# Side-chain changes in a minibinder against an ACT domain protein

The target was an ACT domain-containing protein from Colwelliaceae.

Target sequence: MALTLKRLNESFTIHRLSKERDIPDQVFTAPIYFIAKTFNEVSIVLPENIKINSDAIETNWQALEVVGPLDFSLTGILSRIATLLANESISIFAISTFDTDYILVKKEAISAAIETLKLNDYNVIE

Starting binder sequence: GLALPVPIDDPEKAREAYDFAIKTLKKAIKYEKDPEAKKALEKALKEAKEGRRLVDKNPDAYVEQAKKKGGSWFFLIIGIYKASQ

This is the structural model for those sequences.
């Protein structure tokens, strides 16, 4: 029940590209990256020090990583975290990977997000 | 900007998603140095190629299979190989 989240040191950018564009090779050289495609767009999440050209950029994202082994009983945890933060009017960008989940929150809201999580029995390592 | 799974019950949209996944996974494999991460990417590439073939071979069967699974995801997350670094 008491999941731990870890605040990552990096600040992230979220880039928007048209669905027709190739992903710049520089993305794949980053130590961490996330690529998502929908029918309408491609989104790329990168550490802020990795620069690429894109149609739109949102800066100043902070990341919380869900730490520890995940199993099927923990899959509802991301949904619960999203609900908790939404109730506080905190916008998120959530990313699930094979190994763990990431929750991105704007720099201005990260302290409130961490406080909300701690009040709801989550442990957060900064 | 939330990346949510979206059901793909349209063969043309499914082809686009698989083509994107295949192209992106090939590049990710090219740059990946960690053997376990590379193995996971190669497995994902094989699965994407198999899905792409099903859509071409039998679009109606693909749609029926996608509906039974509650849709098919087409968003691709390629972040497993460096998330712990």
């Amino acid at each position: 029940m008491a999941l731990t989240l870890k605040r990552l040191n990096e600040s992230f950018t979220i880039h928007r590209l048209s669905k027709e564009r190739d992903i710049p090779d520089q993305v794949f050289t980053a130590p961490i990256y996330f690529i998502a495609k929908t029918f309408n767009e491609v989104s790329i999440v990168l550490p802020e020090n990795i620069k690429i050209n894109s149609d739109a950029i949102e800066t100043n994202w902070q990341a919380l990583e869900v730490v520890g082994p995940l199993d099927f009983s923990l899959t509802g945890i991301l949904s619960r975290i999203a609900t908790l933060l939404a109730n506080e009017s905190i916008s998120i960008f959530a990313i699930s990977t094979f190994d763990t989940d990431y929750i991105l929150v704007k720099k201005e809201a990260i302290s409130a997000a961490i406080e909300t999580l701690k009040l709801n029995d989550y442990n957060v390592i900064e | 900007g939330l990346a949510l799974p979206v059901p793909i019950d349209d063969p043309e949209k499914a082809r686009e998603a698989y083509d994107f996944a295949i192209k992106t996974l090939k590049k990710a494999i090219k740059y990946e140095k960690d053997p376990e991460a590379k193995k996971a990417l190669e497995k994902a590439l094989k699965e994407a190629k198999e899905g792409r073939r099903l859509v071409d071979k039998n679009p109606d069967a693909y749609v029926e299979q996608a509906k039974k699974k509650g849709g098919s995801w087409f968003f691709l997350i390629i972040g497993i190989y460096k998330a712990s670094q």

All structures and effects on binding described here were predicted by computation, not measured.

## Step 1: A3K/F75W

The calculation was indifferent to A3K/F75W, and the starting design remained the incumbent. Binder position 3 made no lasting contact as either alanine or lysine. In a binder loop, Phe75 had grazed target Lys37, and the larger tryptophan only brushed Ala36, Lys37 and Ser96.

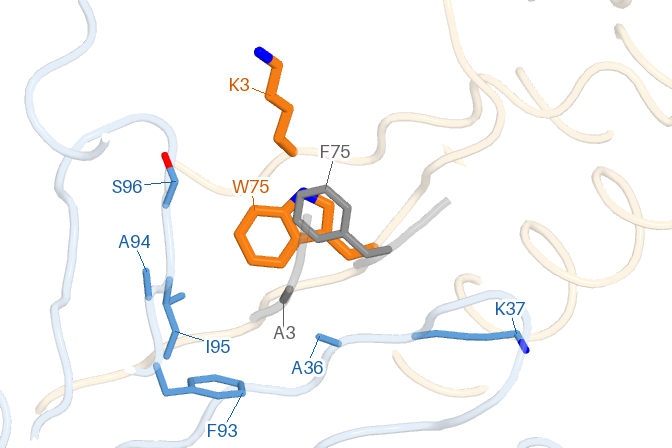
F75W/A3K near target Ala36, Lys37 and Ser96, with old side chains in gray, new ones in orange and target residues in blue. These views use one predicted model apiece and draw its polar contacts as dashes; some don't hold up in repeat predictions, and the text doesn't count them.

## Step 2: F20Y/L76K/I78F

F20Y/L76K/I78F left the design about as likely to bind, by the model, and was not kept. In the binder's first helix, Phe20 had rested against target Ile23, Ile35, Lys37 and Val42. With the binder repositioned, tyrosine retained Ile23 and Lys37 and hydrogen-bonded to the target's Arg21 backbone. Binder Phe78 gained side-chain and backbone contacts with target Lys37, while Lys76 stayed peripheral. Gains and losses may have canceled.

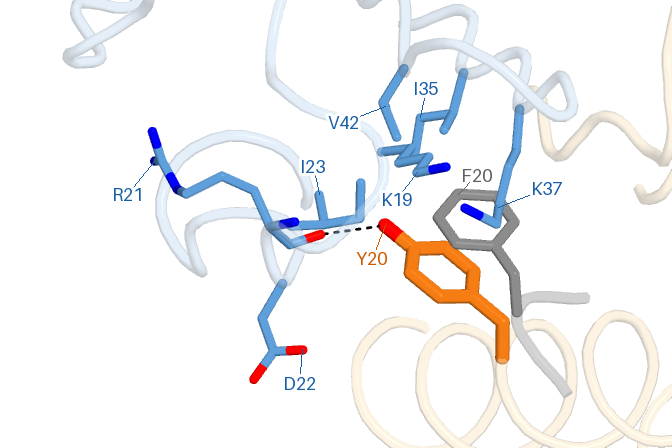
F20Y beside target Arg21, Ile23, Ile35, Lys37 and Val42.

## Step 3: F20R/L76Y

F20R/L76Y was strongly disfavored by the calculation and was discarded. No reliable complex emerged, so the new contacts could not be read. Arginine at binder position 20 plausibly suited the site poorly, bringing a positive charge to a largely nonpolar patch beside target Lys37.

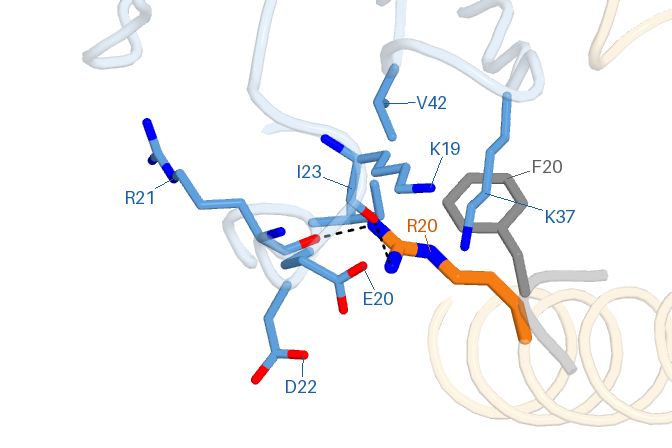
F20R near target Ile23, Lys37 and Val42.

## Step 4: L76Y/I77K/A83V

The calculation favored L76Y/I77K/A83V, which became the incumbent. Three binder loop positions went from glancing contact to real packing: Tyr76 against target Thr38 and Phe39, Lys77 against Ala36, and Val83 against Phe34 and Tyr102.

The binder also moved, and in its second strand Ile78 and Ile80 formed backbone hydrogen bonds with target Lys37 and Ile35, while Tyr81 met Phe34. This pairing, as between strands of a β-sheet, probably helped, though no single change could be credited. Since Tyr76 was accommodated here, Arg20 looked the likelier liability in step 3.

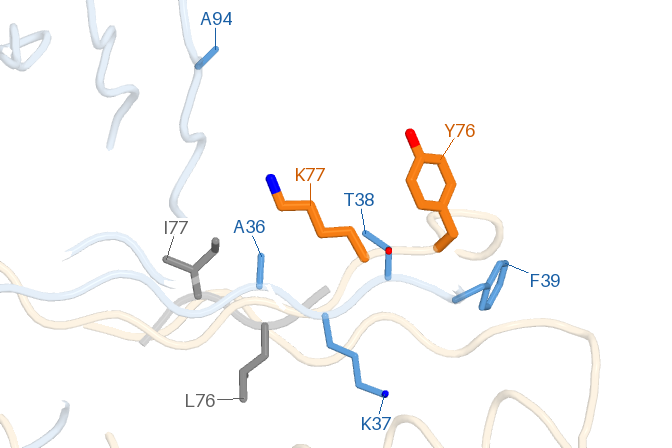
I77K/L76Y near target Ala36, Thr38 and Phe39, with the old binder superimposed on the new pose.

## Step 5: A28L/Y31H/K82R

With A28L/Y31H/K82R, the model judged binding much less likely, and the incumbent stood. The binder could not be placed with confidence. Its Ala28 and Tyr31 had both contacted target Phe28, and Tyr31 had hydrogen-bonded to Asp25. Its Lys82 had lain against target Pro31 and Tyr33, pairing with the latter's backbone. Disturbing any of these sites could have been responsible.

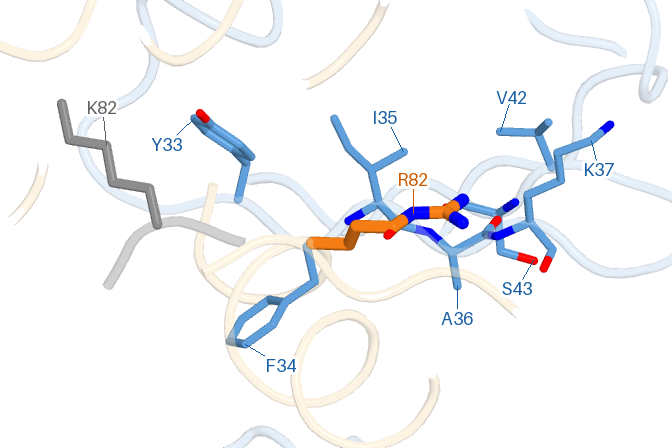
K82R near target Tyr33, Phe34 and Ile35, with the variant superimposed on the earlier pose.

## Step 6: T24V/K27F/Y31H

T24V/K27F/Y31H was rejected, heavily disfavored by a calculation that found no dependable complex. All three original helix residues had touched target Phe28. Binder Lys27 had also formed a salt bridge with target Asp25 and a hydrogen bond to the Ile23 backbone, neither of which a phenylalanine side chain can make. The shorter His31 may also have fallen short of Asp25.

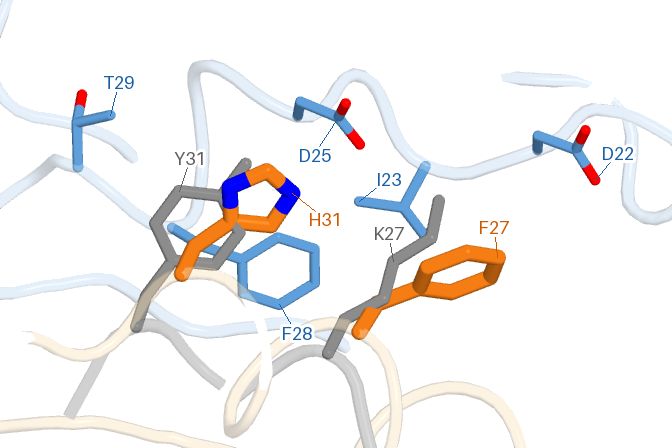
Y31H/K27F beside target Ile23, Asp25, Phe28 and Thr29.

## Step 7: F20W/W73K/I80V

F20W/W73K/I80V made the design much more likely to bind, by the model, and gave a new incumbent. Binder Trp20 lay against target Ile35 and Lys37, without phenylalanine's contacts to Ile23 and Val42. Position 73 stayed clear of the target, and Val80 preserved the backbone bond to target Ile35. Elsewhere, binder Lys82 gained a hydrogen bond to the target's Ala30 backbone, while Tyr31 lost Thr29.

The broad indole ring may have covered its site better, but the contacts did not readily explain so large a gain, and none of the changes was isolated.

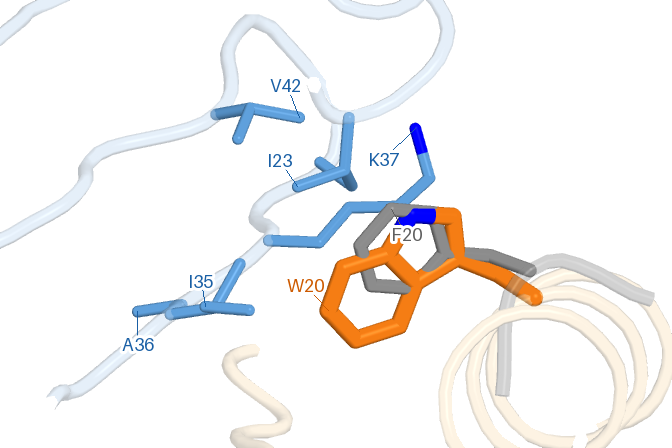
F20W beside target Ile23, Ile35, Lys37 and Val42.

## Step 8: A3I/K82N

The calculation strongly disfavored A3I/K82N, so it was dropped. Binder Asn82 lost all of lysine's contacts with target Ala30, Pro31 and Tyr33, and Val83 left target Tyr102. Ile3, in the binder's first strand, formed backbone bonds with target Ile35 and Lys37, the partners of the second strand in the incumbent. This suggested a competing, less favorable strand pairing.

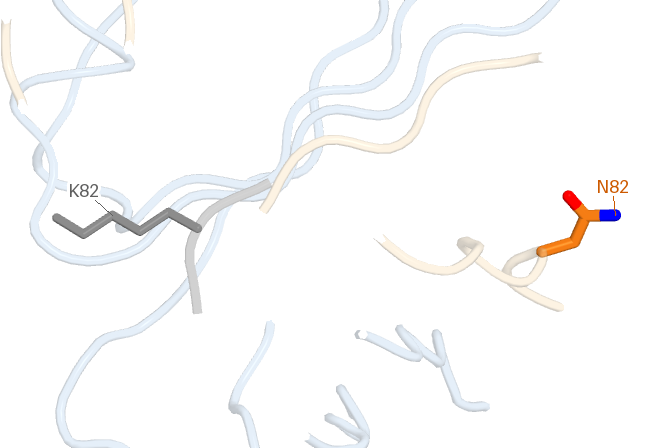
K82N, with the old binder superimposed on the new pose and no target residue near enough to draw.

## Step 9: E16D/K23M/Y81H

Binding was less likely with E16D/K23M/Y81H, by the model, and the incumbent was retained. Two salt bridges disappeared: binder Glu16 to target Lys37, and binder Lys23 to target Asp22. Aspartate keeps the charge but has less reach, and methionine is uncharged.

The binder shifted, with His81 exchanging target Phe34 and Thr97 for Leu8, Ile32 and Tyr102, and Tyr76 and Lys77 losing packing. Added contacts at binder Trp20 and Tyr31 apparently did not compensate.

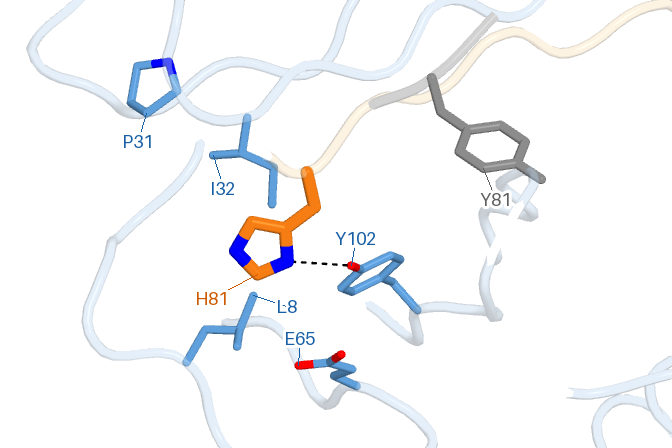
Y81H near target Leu8, Ile32 and Tyr102, with the old binder superimposed on the new pose.

## Step 10: A28E/L41V

A28E/L41V was sharply disfavored by the calculation and was set aside. Binder Glu28 still touched target Phe28 and added a hydrogen bond to Tyr33, while Val41, in the second helix, lost leucine's faint contact with Tyr33. However, the binder moved, pulling Tyr76 from target Thr38 and Phe39, and Lys77 from Ala36. A longer side chain in alanine's place may have levered the partners out of alignment.

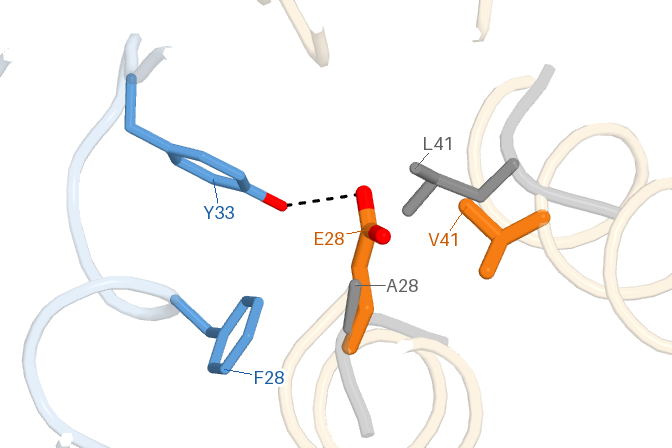
A28E/L41V beside target Phe28 and Tyr33.

## Step 11: Y76R/K82M/S84D

The model rated Y76R/K82M/S84D far less likely to bind, and it was not adopted. Binder Arg76 abandoned target Thr38 and Phe39, and Asp84 lost serine's light contacts. Met82 lay against target Lys37 and Phe39, well along the strand from lysine's site at Tyr33. Binder Ile78 also lost its backbone bond, suggesting that the strand pairing had slipped.

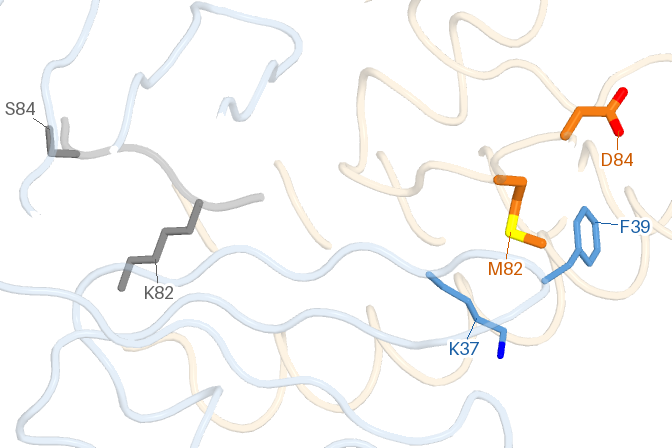
K82M/S84D near target Lys37 and Phe39, with the old binder superimposed on the new pose.

## Step 12: K82L/S84I

K82L/S84I, too, was strongly disfavored by the calculation and was not carried forward. The binder docked differently, with Leu82 only skimming target Lys37 and Ile84 making no persistent contact. Lysine probably suited position 82 because it combines a long nonpolar stem with an amino group able to reach the target's Ala30 carbonyl. Even arginine had appeared in a disfavored variant, so charge alone might not suffice.

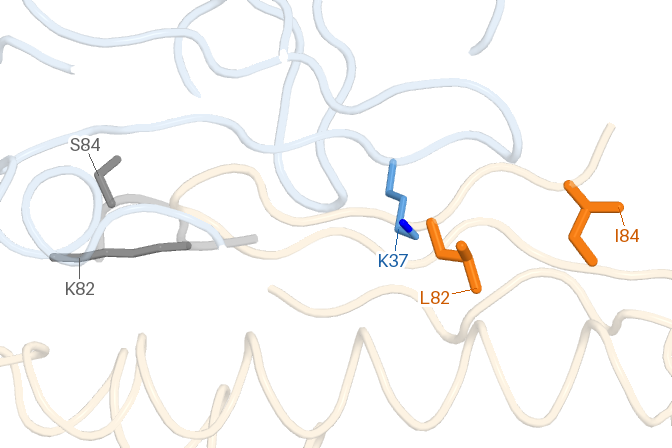
K82L/S84I near target Lys37, with the old binder superimposed on the new pose.

## Step 13: W20F/Y31E/Y81E

By the model, W20F/Y31E/Y81E made binding far less likely, leaving the incumbent in place. No credible complex was obtained. Binder Phe20 had been compatible with docking earlier, so suspicion fell on the glutamates. They removed the rings that had met target Phe28 and Phe34, and Glu31 may have repelled target Asp25.

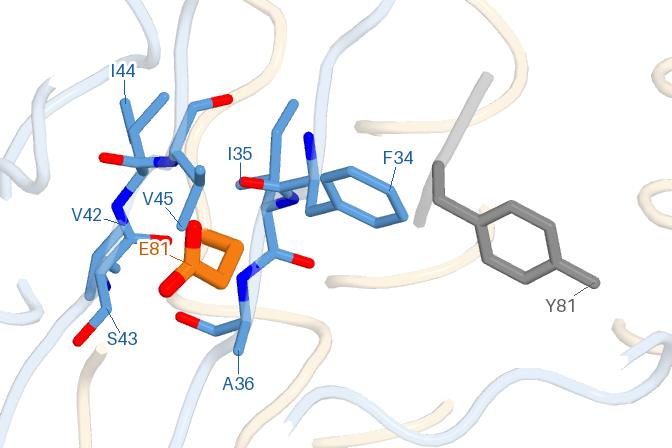
Y81E near target Phe34, Ile35 and Ala36, with the variant superimposed on the earlier pose.

## Step 14: K30R/F75D

K30R/F75D was favored by the calculation and became the incumbent. Binder position 30 stayed off the target with either residue. Phe75 had made no sustained contact, whereas Asp75 hydrogen-bonded to the backbone of target Phe39. Turning an idle hydrophobic loop residue into a polar partner plausibly explained the gain, although binder Val83 lost target Phe34 and a contribution from Arg30 could not be excluded.

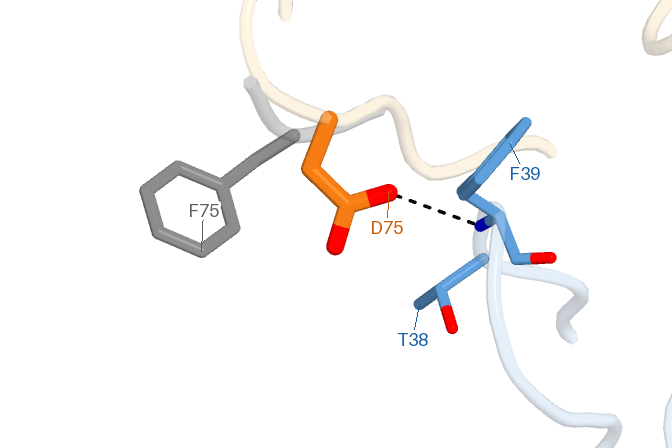
F75D beside target Thr38 and Phe39.

## Step 15: L2A/G79V

The calculation neither favored nor disfavored L2A/G79V, and the incumbent was kept. Binder Ala2 just reached target Phe98, and Val79 extended glycine's slight contacts with target Ile35 and Ala36 to Ile95, Ser96 and Thr97. Binder Glu16 gained a salt bridge to target Lys19, but Lys82 lost its bond to Ala30. These and other small exchanges seemed to balance.

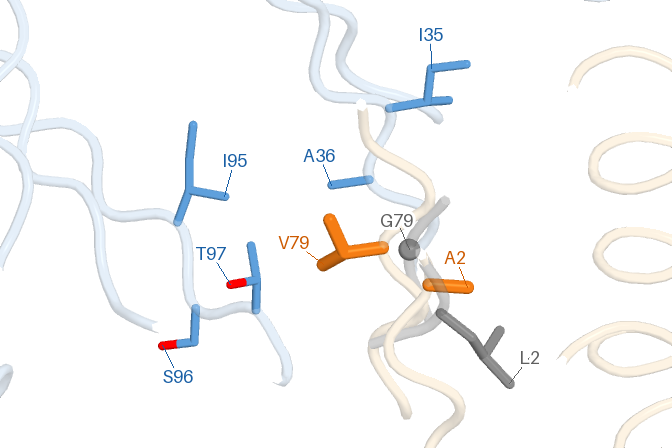
G79V/L2A near target Ile35, Ala36, Ile95, Ser96 and Thr97.

## Step 16: A28F/I78E

A28F/I78E was much less likely to bind, by the model, and was discarded without yielding a trustworthy complex. A bulky ring at binder position 28 may have crowded target Phe28, consistent with the leucine and glutamate variants. Glu78 could also have unsettled the strand paired with target Lys37.

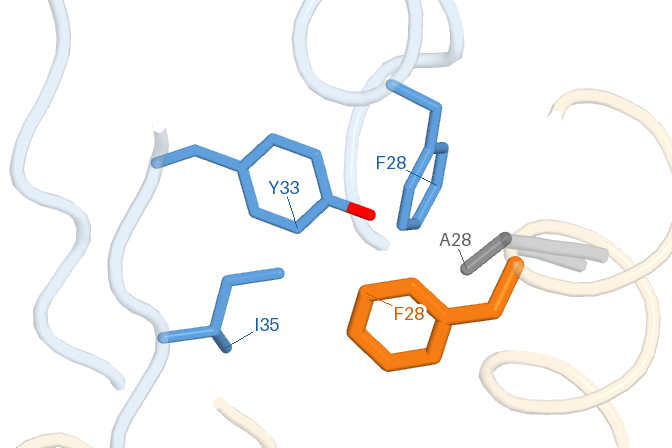
A28F in the binder beside target Phe28, Tyr33 and Ile35.

## What the predictions favored

The best design was the incumbent from step 14, carrying F20W/K30R/W73K/F75D/L76Y/I77K/I80V/A83V. The calculation strongly favored it over the start and modeled its interface with confidence.

Final binder sequence: GLALPVPIDDPEKAREAYDWAIKTLKKAIRYEKDPEAKKALEKALKEAKEGRRLVDKNPDAYVEQAKKKGGSKFDYKIGVYKVSQ

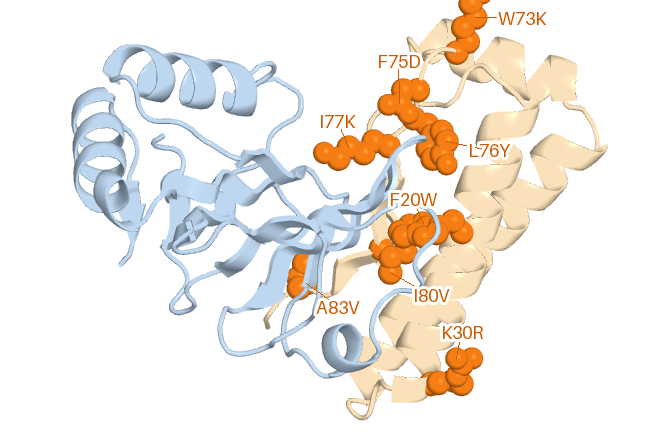
The final complex, with the target in pale blue, the binder in pale orange and the changed side chains as orange spheres.

The predictions favored a binder that gripped this target with both a strand and a helix. Along the strand, binder Ile78, Val80 and Lys82 paired through their backbones with target Lys37, Ile35 and Tyr33. Lysine at 82 also reached target Ala30 and Pro31, while tyrosine at 81 contacted Phe34, Thr97 and Asp99. In the flanking loops, the preferred design had aspartate at 75 for the target's Phe39 backbone, tyrosine at 76 against Lys37, Thr38 and Phe39, and valine at 83 against Tyr102.

On the helix, the predictions favored a large aromatic at binder position 20 over target Ile35 and Lys37, a small residue at 28 against target Phe28, and tyrosine at 31 bridging Phe28 and Asp25. Binder Glu16, Lys23 and Lys27 supplied opposite charges for target Lys37, Asp22 and Asp25, respectively.

The changes to avoid, as inferred from variants that each carried several, were arginine at binder position 20, enlargement at 28, replacement of Tyr31, Tyr81 or Lys82, and removal of the salt bridges. New local contacts did not rescue the predicted binding when the loop packing or strand pairing was lost.